The target was a DUF4625 domain-containing protein from Fluviicola.

Target sequence: MNKMVRKIGFMSVIAVLLVMGSCKKKDPSILKVFVRSANNELVNNAKVILIADVDSEPATPAYVDTVQSNSSGFATFDMQEFFDLLGKKETTGYFDVLVKKDTSEGSGYIRCRAHITNVITINLN

Starting nanobody, numbered sequentially along the chain: EVQLVESGGGLVQPGGSLRLSCAASGVTYSPNEMGWFRQAPGKGREFVATHLRVGDFTRTNYADSVKGRFTISRDNAGNSVYLQMNSLRAEDTAVYYCLFRRLRTPSSREGGDYWGQGTQVTVSS

This is the structural model for those sequences.
């Protein structure tokens, strides 16, 4: 009967878990923009423009990005470059979100926070 | 190197019109904002009008004090900005400064504001 449960194996598992836990990285800073038609349908290939609100309080540094929505009806912005500009003291930014598809358009406004997935839905008219 | 050349200032009677021009050189066609600020004697520099360009998307903004009287426009190449000033009043007397603002993007960290030397507008009977 093999009763030698190696304590080394248990300690090795714990050590591996501790090492993996000690190298945590911050979550990515993401903005997802869901685009819906006037009929509440998913919208592919809509142009989505992110524009920093330089007049916000506190002011958001000037910044723009453009992404198109995908076949699942959303656009994803990687906000890492923007939040790197803010340094460690500022973790939020304020943005206009503009969407255009053919002759339809929509807009919204969002407070984005670092290290989370920020979400907004824009309905086209 | 970004350089801005303003023109079109002068002396005009109340109710008259002037058209300011600003030609930018040394610029790229990246996302940018061009516009006009003004400074009356003894006062700070105040916003007048801006024209944002992000690809084929554009947006204009005006100070409340000039809405309906002033119109900002840009040429197709986007290197020059114009301010049509109608129904001029004594309180419009100021040095008008052209602004070029390069906007940061995920692929370009180079941002910044560039100012012209100013052009005098005097509204006096």
């Amino acid at each position: 009967m093999n009763k030698m449960v190696r304590k080394i194996g248990f300690m090795s598992v714990i050590a591996v878990l501790l090492v993996m836990g000690s190298c945590k990285k911050k979550d990515p800073s993401i903005l997802k923009v869901f685009v819906r038609s006037a009929n509440n349908e998913l919208v592919n290939n809509a142009k989505v423009i992110l524009i920093a609100d330089v007049d916000s309080e506190p002011a958001t540094p000037a910044y723009v990005d453009t992404v198109q929505s995908n076949s699942s009806g959303f656009a994803t912005f990687d906000m890492q470059e923007f939040f790197d500009l803010l340094g460690k003291k500022e973790t939020t930014g304020y943005f206009d979100v503009l969407v255009k598809k053919d002759t339809s358009e929509g807009s919204g406004y969002i407070r984005c926070r670092a290290h989370i997935t920020n979400v907004i839905t824009i309905n086209l008219n | 190197e970004v350089q801005l050349v303003e023109s079109g200032g002068g002396l005009v009677q109340p109710g008259g019109s002037l058209r300011l021009s600003c030609a930018a050189s040394g610029v790229t066609y990246s996302p940018n904002e061009m516009g006009w600020f003004r400074q009356a004697p003894g006062k700070g520099r105040e916003f007048v009008a801006t024209h944002l360009r992000v690809g084929d998307f554009t947006r204009t903004n005006y100070a409340d004090s000039v809405k309906g009287r002033f119109t900002i426009s840009r040429d197709n190449a986007g290197n020059s900005v114009y301010l049509q000033m109608n129904s001029l009043r004594a309180e419009d007397t100021a040095v008008y400064y052209c602004l070029f603002r390069r906007l940061r993007t995920p692929s370009s960290r180079e941002g910044g504001d560039y100012w012209g030397q100013g052009t005098q507008v005097t509204v006096s009977s």

All structures and binding effects here were predicted from computer models rather than measured.

## Variant F57N

In summary, F57N was a predicted setback. In the starting design, our first template, F57 of the binder's CDR2 lay against target I49, I51 and L98, a hydrophobic patch on the strands. With asparagine the complex could not be placed reliably, perhaps because a small polar amide cannot cover that patch as a phenyl ring does.

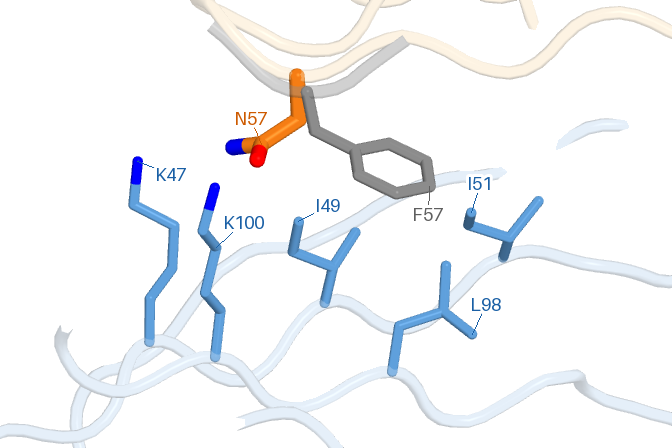
F57N laid onto the template's pose near target I49, I51 and L98, with the old side chain gray, the new one orange and target residues blue. Each close-up shows one of several predicted models, with close polar atoms joined by dashes; the text counts only contacts that most of the models share.

## Variant F57I

Once F57I was made, the predicted interaction was undermined. Isoleucine kept the position hydrophobic, yet the binding geometry was again uncertain. I would infer that target I49, I51 and L98 call for the breadth of a ring as well as a nonpolar surface.

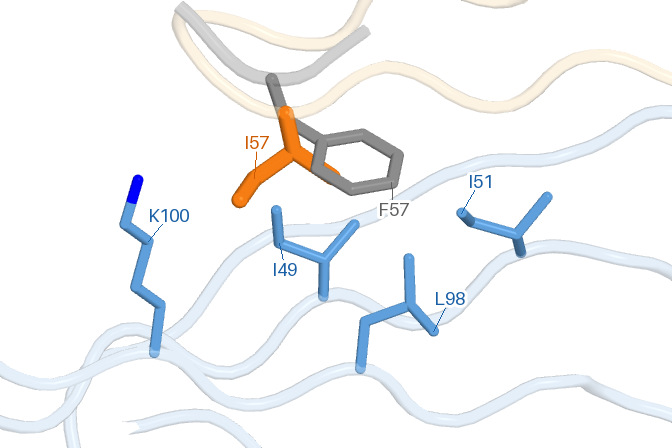
F57I beside target I49, I51, L98 and K100.

## Variant R104M

Honestly, R104M looked like a big improvement in the prediction, and it became the template. In CDR3, R104 had made a backbone-to-backbone hydrogen bond with target V64 and leaned on L85 of a helix. Methionine kept both, extended the backbone pairing to A62 and nestled against P61 and Y63, while binder R109 also reached target L85. A flexible, uncharged chain probably suited this largely nonpolar spot better than arginine.

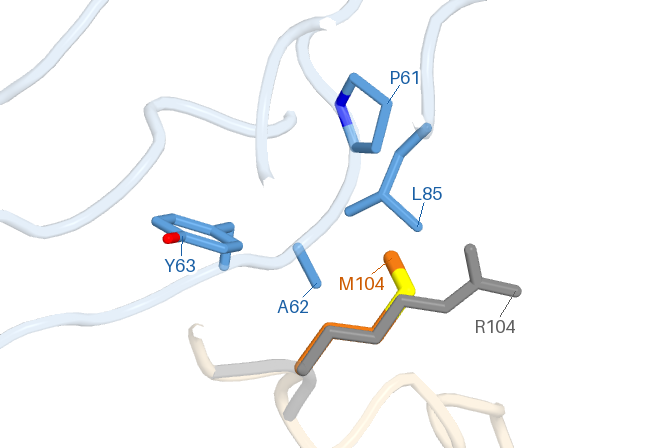
R104M among target P61, A62, Y63 and L85.

## Variant L52D

L52D came out as affinity-preserving in the model, so the template stood. L52 in CDR2 had rested on target I51, which aspartate only grazed. Binder R59 moved against I51, possibly compensating, while binder L103 lost touch with target A62. The leucine's contact seemed dispensable.

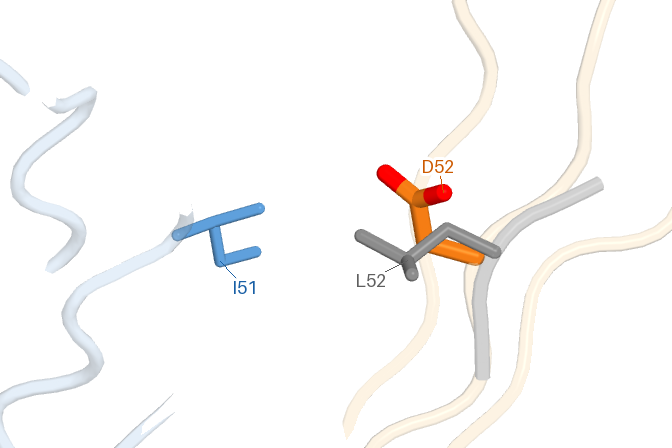
L52D next to target I51.

## Variant R59K

The computed verdict on R59K was a setback. R59 in CDR2 had formed a salt bridge with target D96, whereas lysine lost it and merely brushed L98. Positive charge alone was evidently not enough; the bridge probably depended on arginine's longer reach and broad guanidinium group.

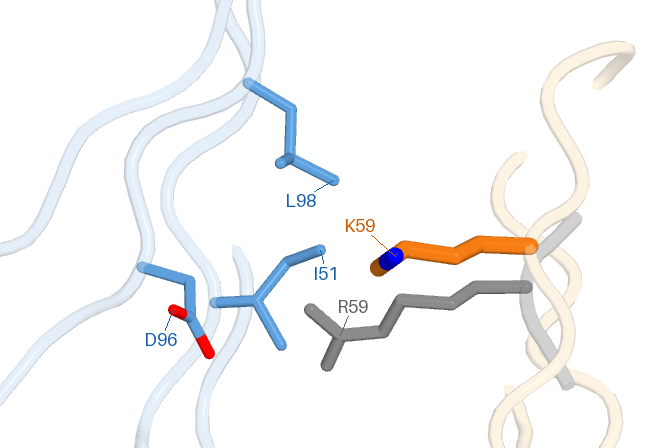
R59K with target I51, D96 and L98.

## Variant V54Y

With V54Y in place, the modelled interaction was strengthened, and the swap joined R104M in the template. The binder's V54, in CDR2, had touched only target V64. Tyrosine spread across I49, V64, D65 and T66 and hydrogen-bonded to T66, including its backbone, while binder F57 and R59 settled against target I51. A ring tipped with a hydroxyl seemed well matched to strands offering both nonpolar surface and polar partners.

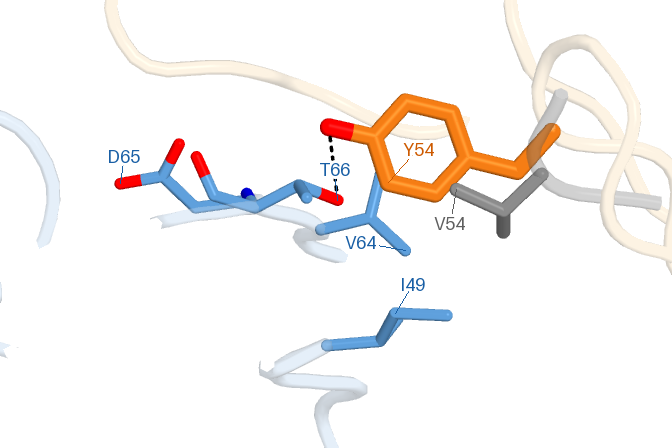
V54Y against target I49, V64, D65 and T66.

## Variant T105Y

Frankly, T105Y looked like a long step backward in the model. T105 in CDR3 had only skimmed target Y63 and V64, yet tyrosine left the complex without a trustworthy arrangement. Since its neighbour M104 paired with the target backbone, a bulky ring here may have disturbed the fit of the loop.

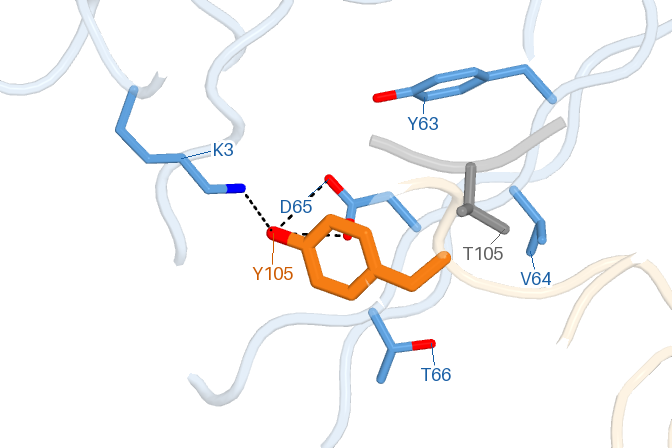
T105Y near target Y63, V64, D65 and T66.

## Variant R53L

R53L was predicted to preserve affinity and was not carried forward. Neither arginine nor leucine at this CDR2 position kept up any contact with the target, which probably explains the indifference. A salt bridge from binder D56 to target K47, also seen in the starting design, reappeared without evident benefit.

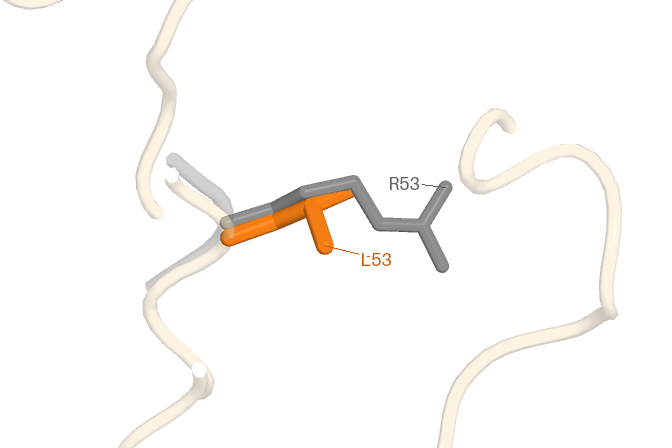
R53L, with no target residue close enough to be drawn.

## Variant Y54H

In short, Y54H was a predicted loss. Histidine held on to target V64 and a hydrogen bond with T66, but gave up the tyrosine's contacts with I49, D65 and the T66 backbone. Binder M104 also slipped off target P61. The smaller ring apparently could not span the same stretch of strand surface.

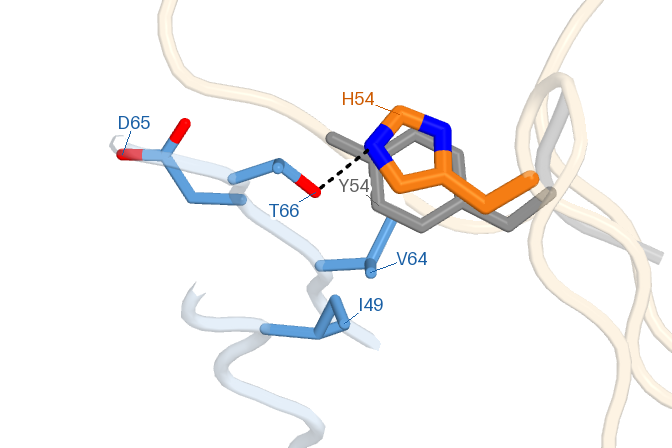
Y54H facing target I49, V64, D65 and T66.

## Variant P106W

Once P106W was introduced, the computed interaction was severely undermined. P106 in CDR3 had sat against target Y63 and D65. With tryptophan the nanobody docked differently, the new residue making a backbone hydrogen bond to target D96 and lying against the target's Y109. Those contacts belonged to another pose, suggesting that the original one could not accommodate the swap.

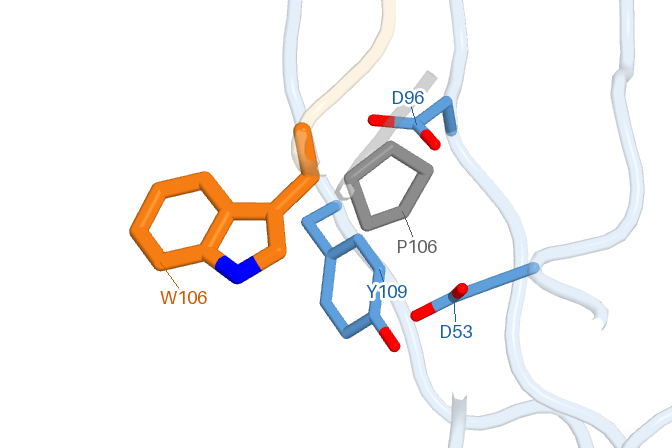
P106W near target D53, D96 and Y109, with the old binder laid onto the new pose.

## Variant M104V

On the prediction, M104V looked like a step backward. Valine kept the backbone pairing with target A62 and V64 and the contact with L85, but touched Y63 in place of P61. Binder R109 lost target L85, although the bridge from binder D56 to target K47 showed up again. With the pairing intact, I suspect a short, branched side chain simply filled the site less well than methionine.

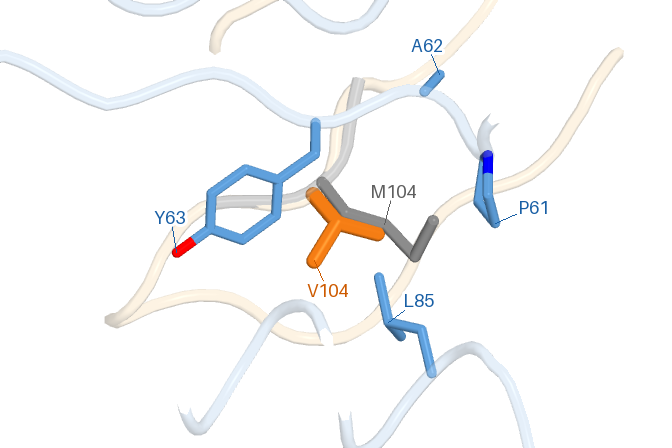
M104V among target P61, A62, Y63 and L85.

## Variant Y54Q

The model marked Y54Q as affinity-lowering. Like histidine, glutamine retained target V64 and a hydrogen bond to T66 while losing I49, D65 and the bond to the T66 backbone. A polar group near T66 therefore seemed insufficient without tyrosine's full reach and flat surface.

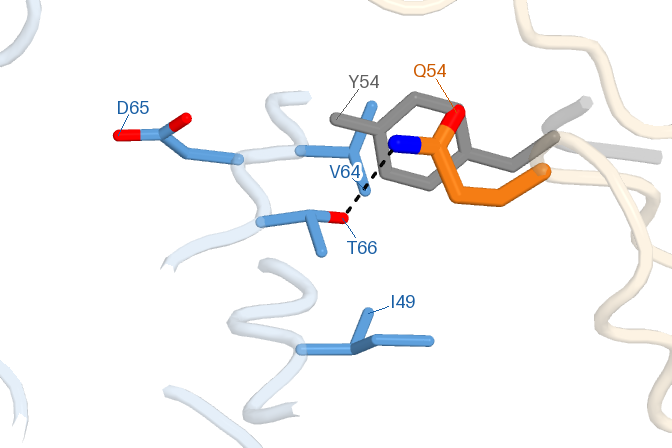
Y54Q beside target I49, V64, D65 and T66.

## Variant L103T

Overall, L103T was a major predicted setback. L103 in CDR3 had lain against target A62 and V64, and threonine touched these plus Y63. Elsewhere, binder R59 left target I51 and leaned on D96, and binder M104 lost target P61. The local contacts did not explain so large a drop, though a small polar residue may have covered this nonpolar surface poorly.

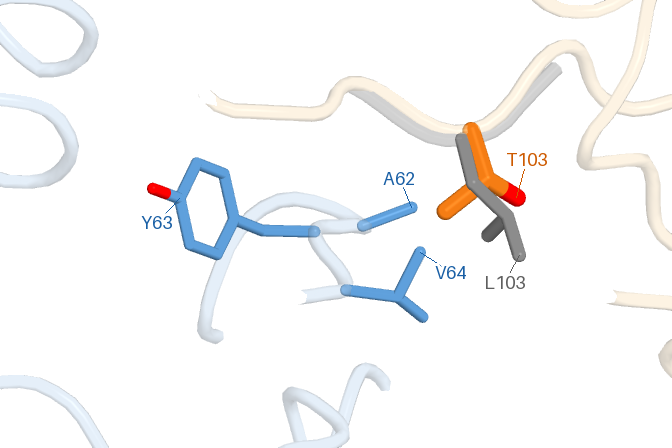
L103T against target A62, Y63 and V64.

## Variant P106L

With P106L, the predicted interaction was badly weakened. Where proline had rested on target Y63 and D65, leucine yielded no dependable docking. Since it is much smaller than tryptophan, the trouble may have included losing proline's constraint on the CDR3 backbone.

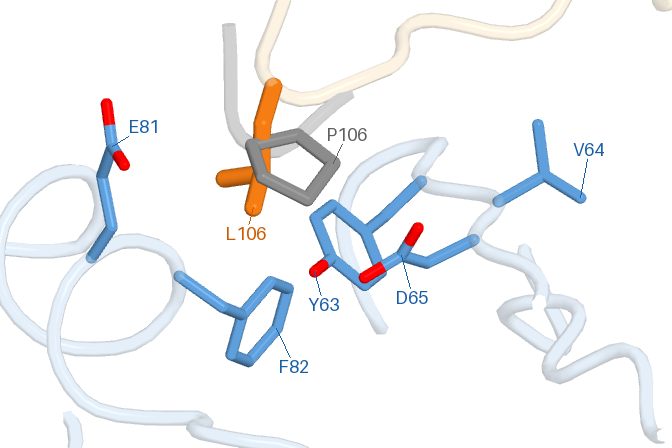
P106L near target Y63, V64, D65, E81 and F82.

## Variant P106Y

Honestly, P106Y looked like a large step backward in the calculation. As with tryptophan, the binder shifted pose, trading proline's contacts with target Y63 and D65 for a backbone hydrogen bond to D96 and contact with the target's Y109. Each replacement tried here was bulkier than proline and freed the backbone, so I could not separate those effects.

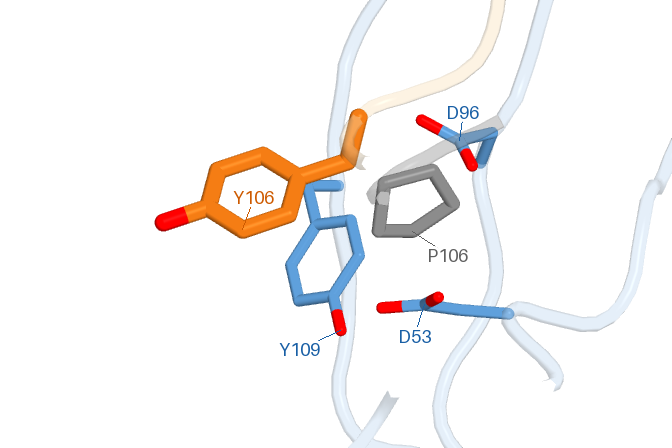
P106Y near target D53, D96 and Y109, with the old binder laid onto the new pose.

## Variant R59E

R59E was computed to lower affinity sharply. The template's arginine had touched target I51 and bridged to D96. Glutamate instead formed a salt bridge with target K100 in a different pose. Repulsion from D96 was a plausible cause, and would explain why reversing the charge cost more than the swap to lysine.

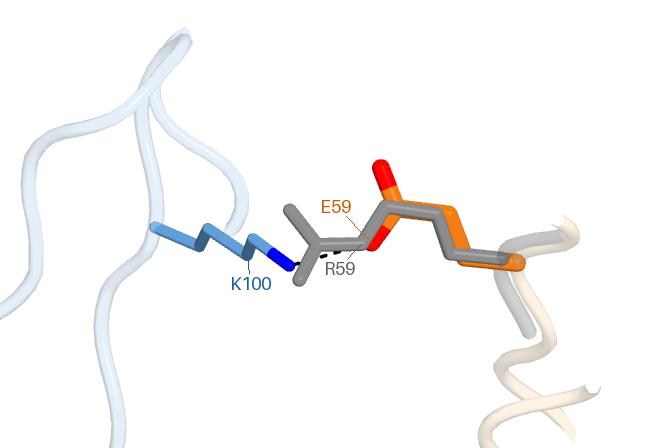
R59E with target K100, the old binder laid onto the new pose.

## Variant T105N

T105N amounted to a predicted setback. Asparagine pressed against target V64, which threonine had only skimmed along with Y63, but binder M104 lost target P61. Taken with the tyrosine result, this suggested that the compact threonine mattered more for the loop's fit than for its own contacts.

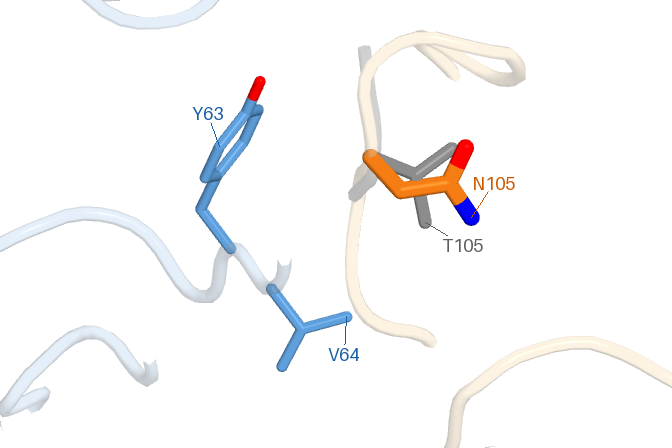
T105N beside target Y63 and V64.

## Variant L103Y

Once L103Y was made, the predicted interaction was strengthened, and this became the template. Tyrosine kept leucine's contacts with target A62 and V64 and added Y63. Threonine had touched the same residues and fared far worse, so the gain probably came from how fully the broad ring covered them.

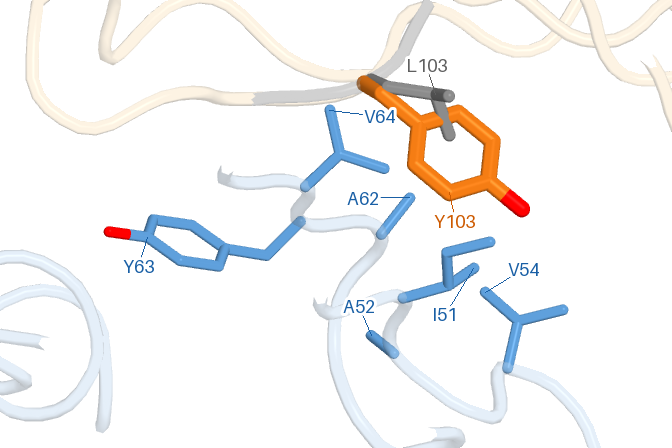
L103Y with target I51, A52, V54, A62, Y63 and V64.

## What the target wanted

The best design carried V54Y+L103Y+M104 in place of the original valine, leucine and arginine. It had a confidently modelled interface and was predicted to bind far better than the starting nanobody.

Final sequence: EVQLVESGGGLVQPGGSLRLSCAASGVTYSPNEMGWFRQAPGKGREFVATHLRYGDFTRTNYADSVKGRFTISRDNAGNSVYLQMNSLRAEDTAVYYCLFRRYMTPSSREGGDYWGQGTQVTVSS

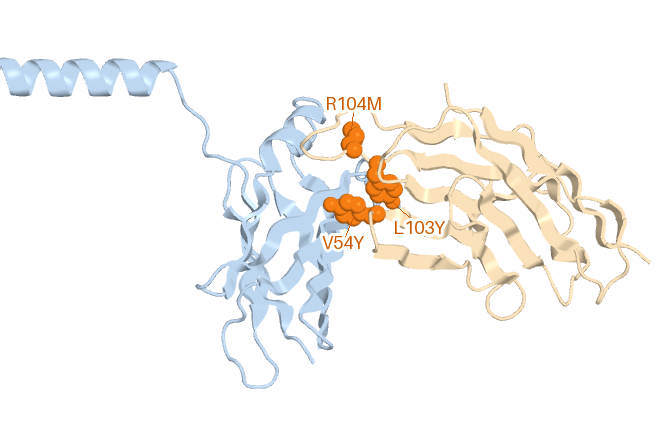
The final complex, with the target pale blue, the binder pale orange and the side chains that differ from the start as orange spheres.

In CDR3, the predictions favored backbone pairing with target A62 and V64, supported by an aromatic ring at binder position 103 and a long, uncharged methionine at 104 reaching target L85. They favored keeping the binder's compact T105 and rigid P106. Binder R101 also lay against the target's V54 and A62, and binder R109 bridged to target E81, though neither was varied.

In CDR2, the predictions favored tyrosine at 54 to span target I49 and V64 and hydrogen-bond with T66, phenylalanine at 57 over target I49, I51 and L98, and arginine at 59 opposite target D96. Binder positions 52 and 53 each tolerated the swap tried there.

The predictions argued against smaller side chains at binder positions 54, 57, 103 and 104, bulkier ones at 105 and 106, and lysine or especially negative charge at 59. The preferred designs covered the target's strands broadly while keeping the original pose.